The surface this binder covers combines an exposed strand, neighbouring loops and an arginine-rich stretch of helix. It belongs to a phosphoesterase from Eubacteriales, and the binder is a 76-residue minibinder. All structures and binding effects described here are predicted by computation, not measured at the bench.

Target sequence: MGQDMKILVFSDSHGRTVDIYDAIERETPDGVIHLGDYTEDVRELRRAYAYSSMPIYAVRGNNDFDSDFPMFIVITLGGVKMYLSHGHRERVYGMSSGVMANRARENGCALAMFGHTHRLFLEQIDDIMVFNPGSISLPRGGKKSYGRLTIEDGGFTIEPMFV

Starting binder: MRKTKREILEKAGVDPEEFFETMMKLILSADDGVEIDTDKLPSGMAYFVVQHLYDLRKYEHLSLEEKLEKFDELIR

Here is the predicted structure of the unmutated complex.
Amino acid sequence: MGQDMKILVFSDSHGRTVDIYDAIERETPDGVIHLGDYTEDVRELRRAYAYSSMPIYAVRGNNDFDSDFPMFIVITLGGVKMYLSHGHRERVYGMSSGVMANRARENGCALAMFGHTHRLFLEQIDDIMVFNPGSISLPRGGKKSYGRLTIEDGGFTIEPMFV
Amino acid sequence: MRKTKREILEKAGVDPEEFFETMMKLILSADDGVEIDTDKLPSGMAYFVVQHLYDLRKYEHLSLEEKLEKFDELIR
Repeated sequence: MGQDMKILVFSDSHGRTVDIYDAIERETPDGVIHLGDYTEDVRELRRAYAYSSMPIYAVRGNNDFDSDFPMFIVITLGGVKMYLSHGHRERVYGMSSGVMANRARENGCALAMFGHTHRLFLEQIDDIMVFNPGSISLPRGGKKSYGRLTIEDGGFTIEPMFV
Repeated sequence: MRKTKREILEKAGVDPEEFFETMMKLILSADDGVEIDTDKLPSGMAYFVVQHLYDLRKYEHLSLEEKLEKFDELIR
């Protein structure tokens, strides 16, 4: 058993955090990523887990006006570099997931993750994995969902999970 | 034991001044996004960087000692 890292990926919680808490308590992850809408939910989560060593990474969505959160993050975790953005700046609705793959490629990333559409998406585009966890609270077509990112030995797997 | 994040830095061999200089460089160089390599951060620092990245921007004009005090307040 090598050293591995489990990260839960949520997006578009829109003020409804119960399923986020349930997933965190069930899975006991090493970290959490929240891809925007609403950063108020992230602040609530950070207060709830203030005495934990579990980082909560987050970006602003299109309905977030909180200057304490970035519009995007390029982050390396356990040797895996990834591009995190809500997707509204990349205009994902009017453009293919290829835009997200290009942003990741421009930044030397192996993984791009976005939200905004409330739809699960998982596809390898050339050398970039592109993932949207869907909405944990208000999915557009389908069930409430999130992602499980496992990082091990500089590689990763990303799995859609359902509530 | 929860208010010892400064102590955790020092016990991990992390120079608090170097930590805050690194944090401020990241914050001040960021446009509307940021790049963080948690593998290159001092041991035990990834948690603090992520949780307080933009919070500390509010205090960029403070002295190192004042920044350390605000840092401890943020993690109470």

Substitutions are always in the binder. Each mutant is made from, and compared with, the parent sequence, meaning the best design so far.

## Mutant 1

R2W changes a loop, while G33F and D37S change the binder's strand. The starting binder cannot be placed reliably on the target, so the old residues have no known partners. Does this mutant gain or lose affinity?

It loses predicted affinity and is set aside. Its placement is also uncertain, so contacts cannot explain why.

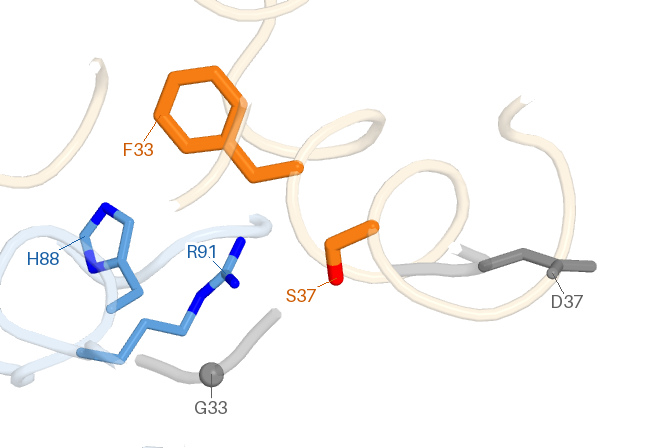
G33F and D37S near target H88 and R91, with the old binder overlaid on the new pose: old side chains gray, new ones orange, target residues blue. The close-ups each come from a single predicted structure, whose polar contacts are dashed; the text goes by what most predictions agree on, which may be fewer bonds.

## Mutant 2

K58P replaces a loop lysine whose contacts are likewise unknown. Does the mutant bind less well than the parent sequence?

No, it is predicted to bind about as well. It still has no dependable position on the target, and K58 stays.

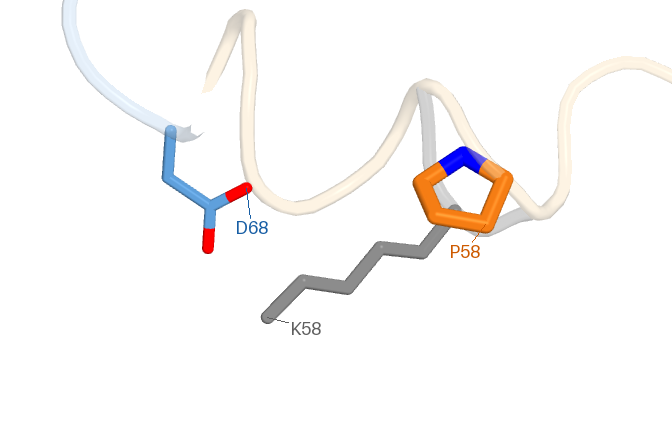
K58P, with target D68.

## Mutant 3

R57W replaces the neighbouring loop arginine, also without assignable contacts. Would you expect it to loosen the binder's hold?

No, the modelled hold tightens, and R57W is carried forward. The binder can now be placed, with W57 just grazing target D68. So light a touch explains little; tryptophan may instead help organize the binder.

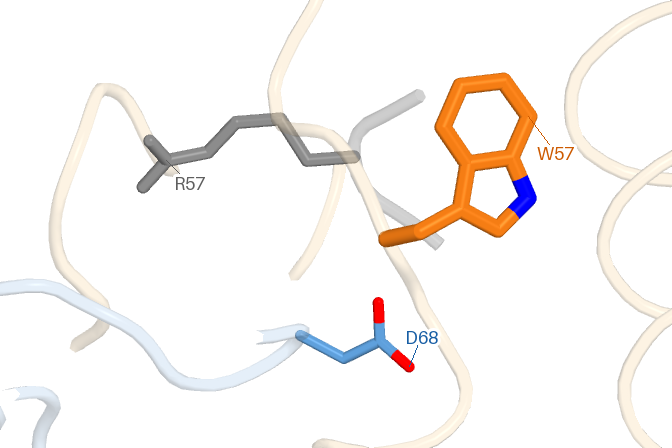
R57W and target D68, with the old binder overlaid on the new pose.

## Mutant 4

A46I enlarges an alanine in helix 3 that has no consistent target contact. Tighter or looser binding?

Tighter, by prediction, and A46I is kept. I46 rests against target P55, probably because the longer nonpolar side chain reaches a ring that alanine cannot.

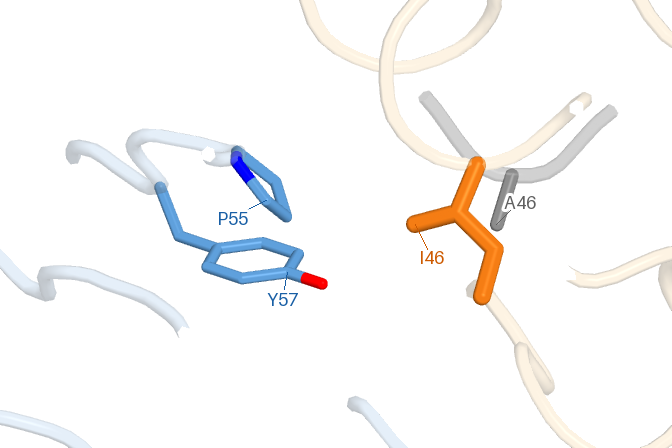
A46I, with target P55 and Y57.

## Mutant 5

E60Q neutralizes a loop glutamate that forms a salt bridge with target R60. Is affinity gained or lost?

Predicted affinity drops sharply, so E60 stays. The mutant no longer docks convincingly. Glutamine has nearly the same shape, which suggests that the charge matters at this stage.

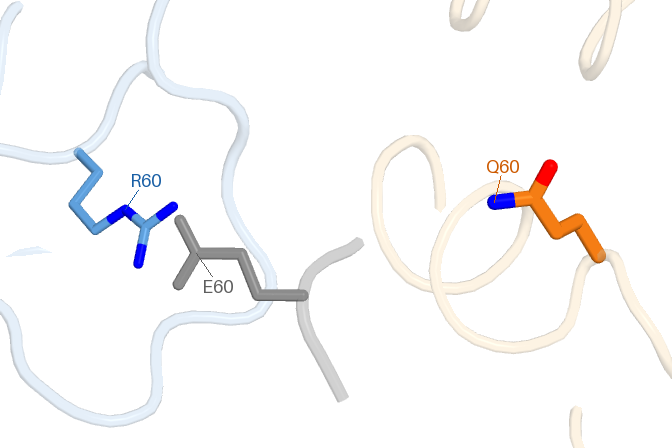
E60Q and target R60, with the mutant overlaid on the earlier pose.

## Mutant 6

D37E lengthens a strand aspartate that lies against target T76. Does this mutant bind less well?

Yes, it is computed to bind less well, and D37 stays. E37 finds no lasting partner. Binder I36 and T38 lose their backbone pairing with target T76, while binder D39 takes it up. The extra methylene appears to disturb how the strands line up.

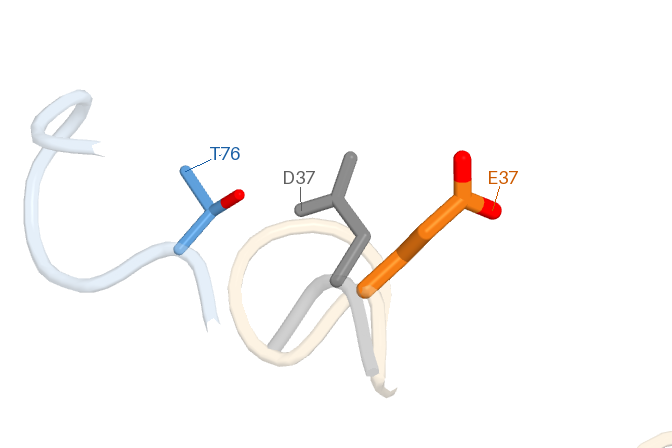
D37E, with target T76.

## Mutant 7

E35D shortens a strand glutamate that touches target V74 and forms a salt bridge with target K81. Would you expect a looser hold?

Yes, the predicted hold loosens, and E35 stays. D35 still touches V74 but loses the salt bridge. The charge is unchanged, so the likely problem is reach.

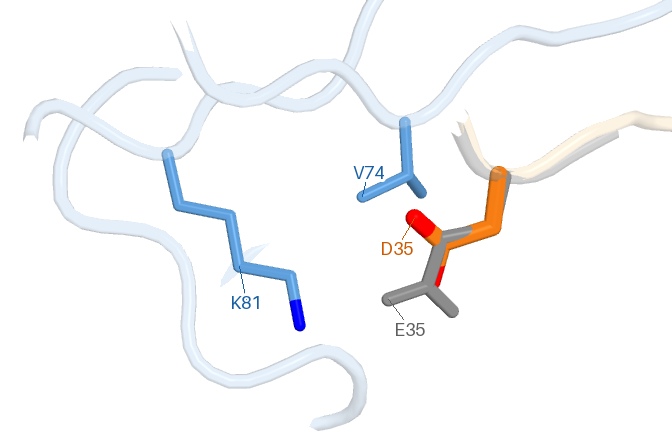
E35D, with target V74 and K81.

## Mutant 8

I8R, M23I and Y47K alter helices 1, 2 and 3, respectively. I8 and M23 have no regular target partners, while Y47 hydrogen-bonds to the backbone of target A50 and leans on S53 and M54. Tighter or looser?

Tighter in the model, and all three substitutions join the parent sequence. K47 hydrogen-bonds to the backbones of target Y49, A50 and S52 and touches P55. R8 also bonds to the A50 backbone, while I23 remains off the interface. Positive side chains plausibly suit these exposed carbonyls, but nearby contacts shift too, and no single substitution can take the credit.

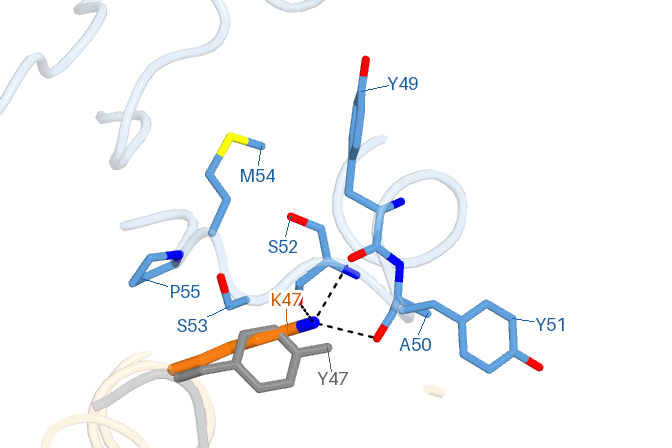
Y47K beside the target segment from Y49 to P55.

## Mutant 9

E35D is now made in the updated parent sequence, where E35 still touches target V74 and pairs with K81. Does it bind less well here?

Yes, far less well by prediction, and E35 stays. Aspartate again keeps V74 and misses K81. Binder R8, Q51 and I75 also lose contacts, hinting that the salt bridge helps position distant parts of the interface.

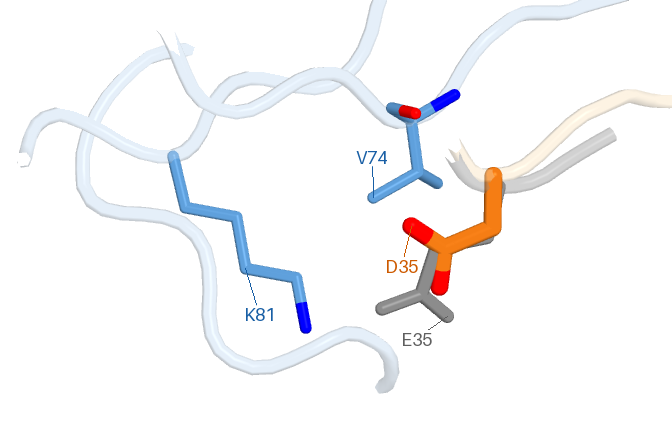
E35D, with target V74 and K81.

## Mutant 10

Q51Y replaces a helix 3 glutamine that lies against target R46, bonds to it through the binder backbone, and hydrogen-bonds to the backbone of target I56. Would you expect the hold to loosen?

Yes, the modelled hold loosens greatly, and the mutant is dropped. Y51 touches R46 and I56 and keeps the I56 bond, but the bond to R46 disappears, and binder I75 leaves target R47. The ring may be too bulky to let the helix settle.

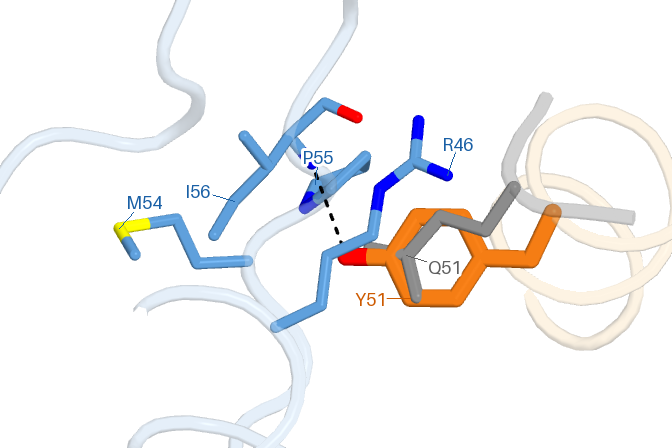
Q51Y, with target R46, M54, P55 and I56.

## Mutant 11

V34W and D39Y are combined with Q51Y. Strand residue V34 pairs with the backbones of target F72 and V74 and touches I73. Loop residue D39 bonds to the backbones of target G78 and G79, and Q51 meets target R46 and I56. Tighter or looser?

Much looser, the prediction says, and none is kept. No reliable complex emerges. Three large rings may crowd the interface, although Q51Y is already costly alone.

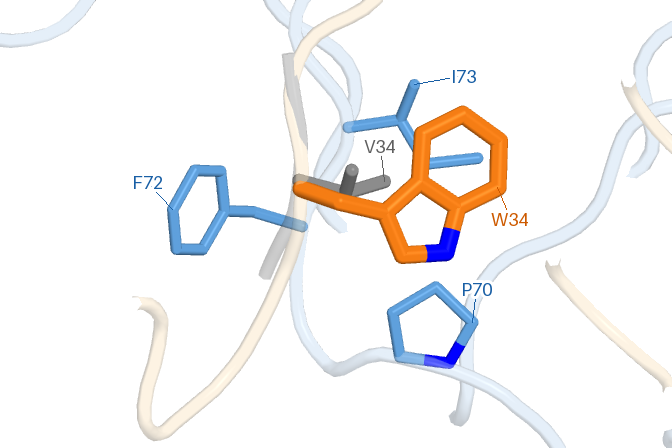
V34W, with target P70, F72 and I73.

## Mutant 12

D32N, D39F and K47F each remove a charge. Loop residue D32 pairs with the backbone of target M71 and forms a salt bridge with R89. D39 bonds to target G78 and G79, and K47 to the target backbone around A50. Does affinity rise or fall?

Computed affinity falls steeply, and the parent sequence stands. The binder's position becomes uncertain. Lost polar interactions are a plausible cause, but the three effects cannot be separated.

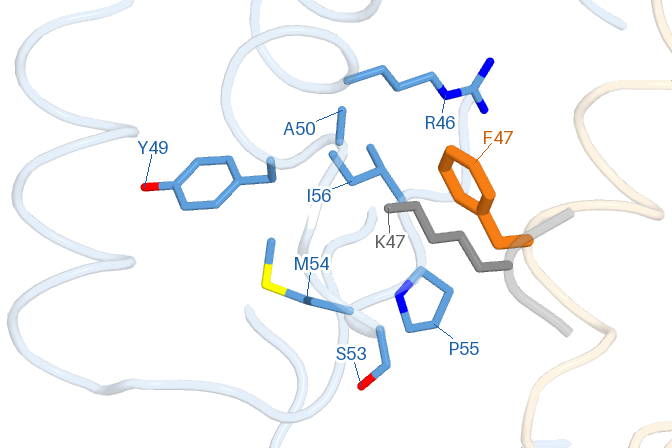
K47F, with target residues including Y49, A50, S53 and P55.

## Mutant 13

D32Y, I36V and K47P come together. D32 meets target M71 and R89, strand residue I36 pairs with the backbones of target V74 and T76, and K47 meets the target loop around A50. Does this mutant bind less well?

Yes, it is predicted to bind far less well and is discarded. It has no trustworthy placement. Proline may distort helix 3, and tyrosine cannot supply D32's charge, though neither effect is isolated.

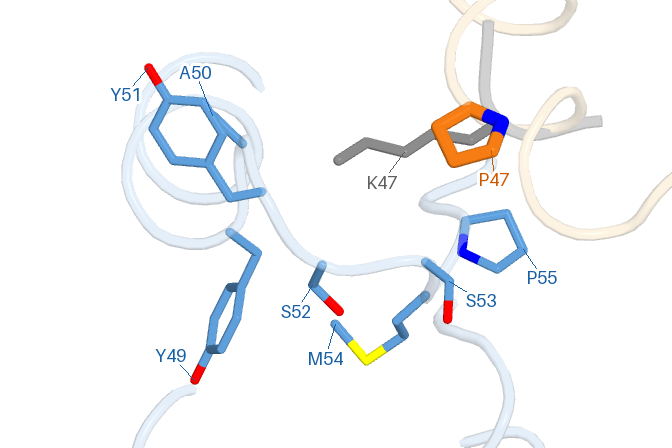
K47P beside target residues Y49 to P55.

## Mutant 14

T38V and I75L change loops, and K47Y restores the original tyrosine. T38 touches target I75 and L77 and hydrogen-bonds to the T76 backbone. Binder I75 touches target R47, and K47 bonds to target Y49, A50 and S52. Would you expect a looser hold?

Yes, the computed hold loosens, and none is retained. V38 keeps the backbone pairing with T76 but lacks threonine's hydroxyl bond. Y47 bonds to A50 but not Y49 or S52, and L75 has no persistent contact. The missing hydrogen bonds may contribute, but the blame cannot be apportioned.

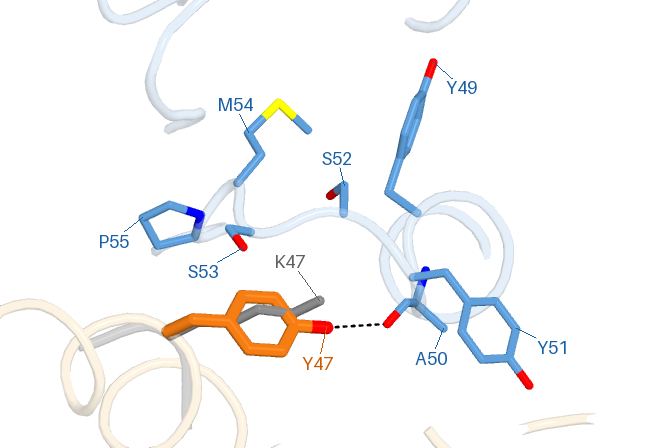
K47Y beside target residues Y49 to P55.

## Mutant 15

Q51D puts a short acidic side chain where glutamine meets target R46 and the I56 backbone. Tighter or looser?

Tighter, as modelled, and Q51D enters the parent sequence. D51 keeps the I56 bond and forms a salt bridge with R46, while binder K47 rearranges its loop contacts. A compact negative group probably suits this arginine better than neutral glutamine or bulky tyrosine.

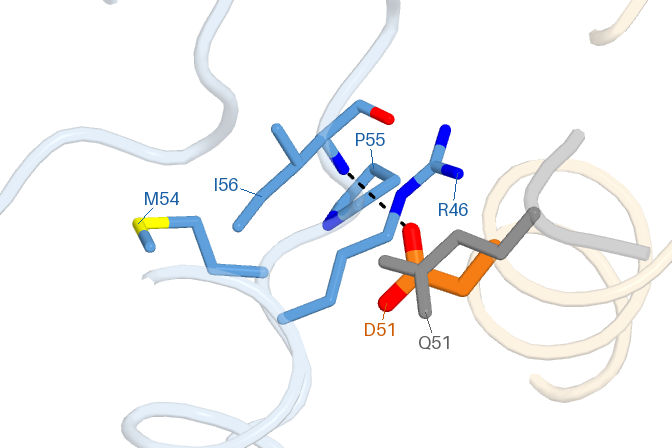
Q51D, with target R46, M54, P55 and I56.

## Mutant 16

F19V shrinks a helix 2 phenylalanine that has no sustained contact with the target. Is affinity gained or lost?

Much predicted affinity is lost, so F19 stays. V19 is also off the interface, yet hydrogen bonds from binder R8 to target A50 and binder V50 to target R46 vanish. Phenylalanine may support the internal packing that positions the helices.

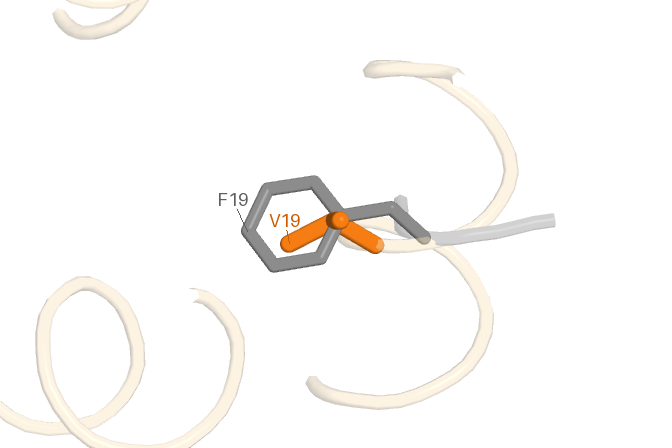
F19V, with no target residue near enough to draw.

## Mutant 17

K58P returns in the current parent sequence, where this loop lysine has no regular target partner. Does the mutant bind less well?

No, about as well by prediction, and K58 remains. P58 does not engage the target either, although binder R2 now touches target Y51. The loop seems to tolerate proline without benefiting from it.

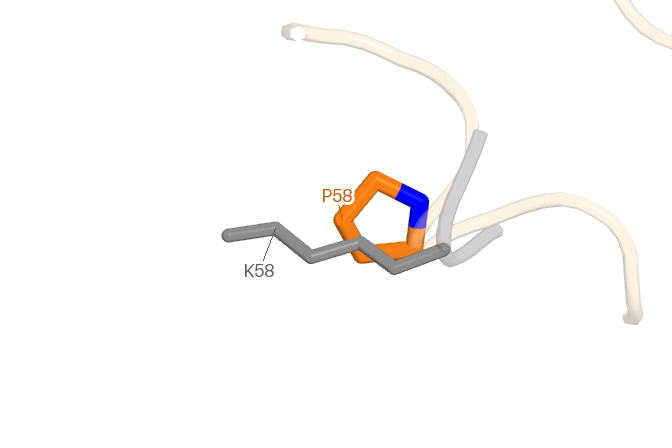
K58P, with no target residue close enough to show.

## Mutant 18

K5R in helix 1, S43P in helix 3 and I75L near the chain's end replace residues that currently lack stable target contacts. Would you expect the hold to loosen?

Yes, the predicted hold loosens, and all three are dropped. The new residues make no lasting contacts either, so the interface offers little explanation. Proline might disturb helix 3, but it is not tested alone.

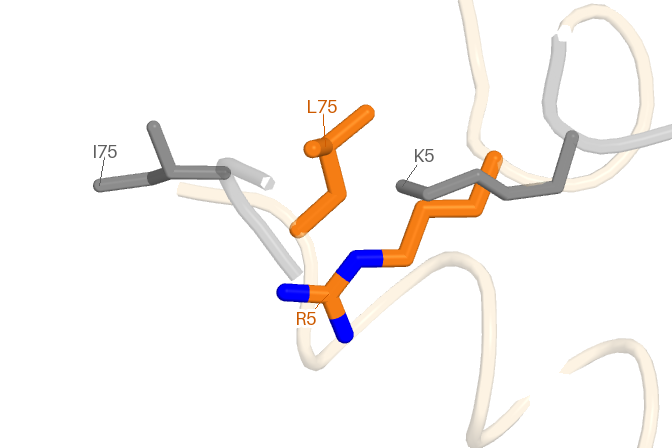
I75L and K5R, with no target residue close enough to show.

## Mutant 19

A30S adds a hydroxyl to a loop alanine without a consistent target partner. Tighter or looser?

Far looser in the model, so A30 stays. S30 only brushes target F72. Some contacts appear elsewhere, including a salt bridge from binder K58 to target D68, but binder R8 lets go of target A50 and Y51. The binder may shift as a whole, though the contacts do not clearly explain so large a loss.

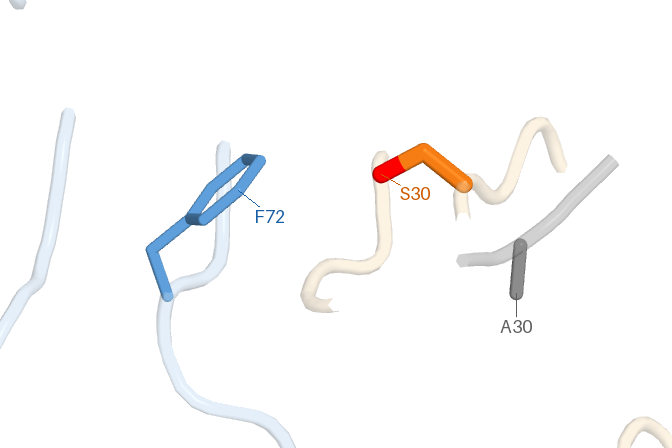
A30S, with target F72.

## What this target wants

The best design is mutant 15, predicted to bind far better than the starting binder. It carries I8R, M23I, A46I, Y47K, Q51D and R57W.

Final binder: MRKTKRERLEKAGVDPEEFFETIMKLILSADDGVEIDTDKLPSGMIKFVVDHLYDLWKYEHLSLEEKLEKFDELIR

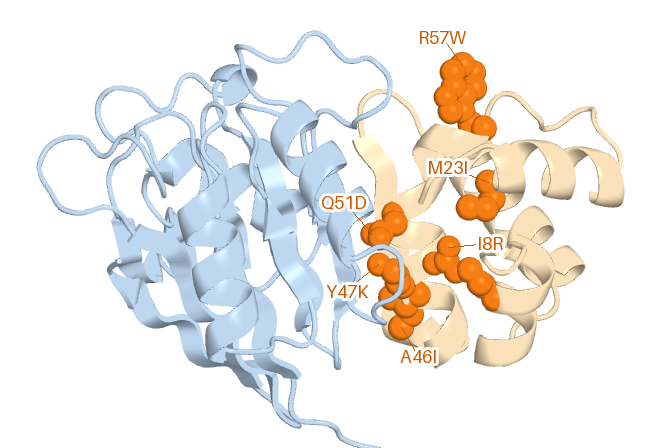
The whole final complex, with the target pale blue, the binder pale orange and side chains that differ from the start as orange spheres.

The predictions favor a binder that pairs its backbone with target M71 to T76, here through D32, V34, I36 and T38. Along this stretch they favor glutamate at 35, long enough to reach target K81, and the shorter aspartate at 37, beside target T76. At either end, binder D32 pairs with target R89 and binder D39 bonds to target G78 and G79, although neither is tested alone.

Helix 3 supplies the other main contact area. The models favor nonpolar isoleucine at 46 against target P55 and a small acid at 51 beside target R46, with binder V50 and Y54 adding packing. Lysine at 47 and arginine at 8 meet the target backbone around A50, and are supported only as part of a combined change.

The predictions also favor W57, E60, F19 and A30, although none is a main contact in the final complex. They argue against shortening E35, lengthening D37, placing tyrosine at 51, or assuming that a residue away from the interface is free to change.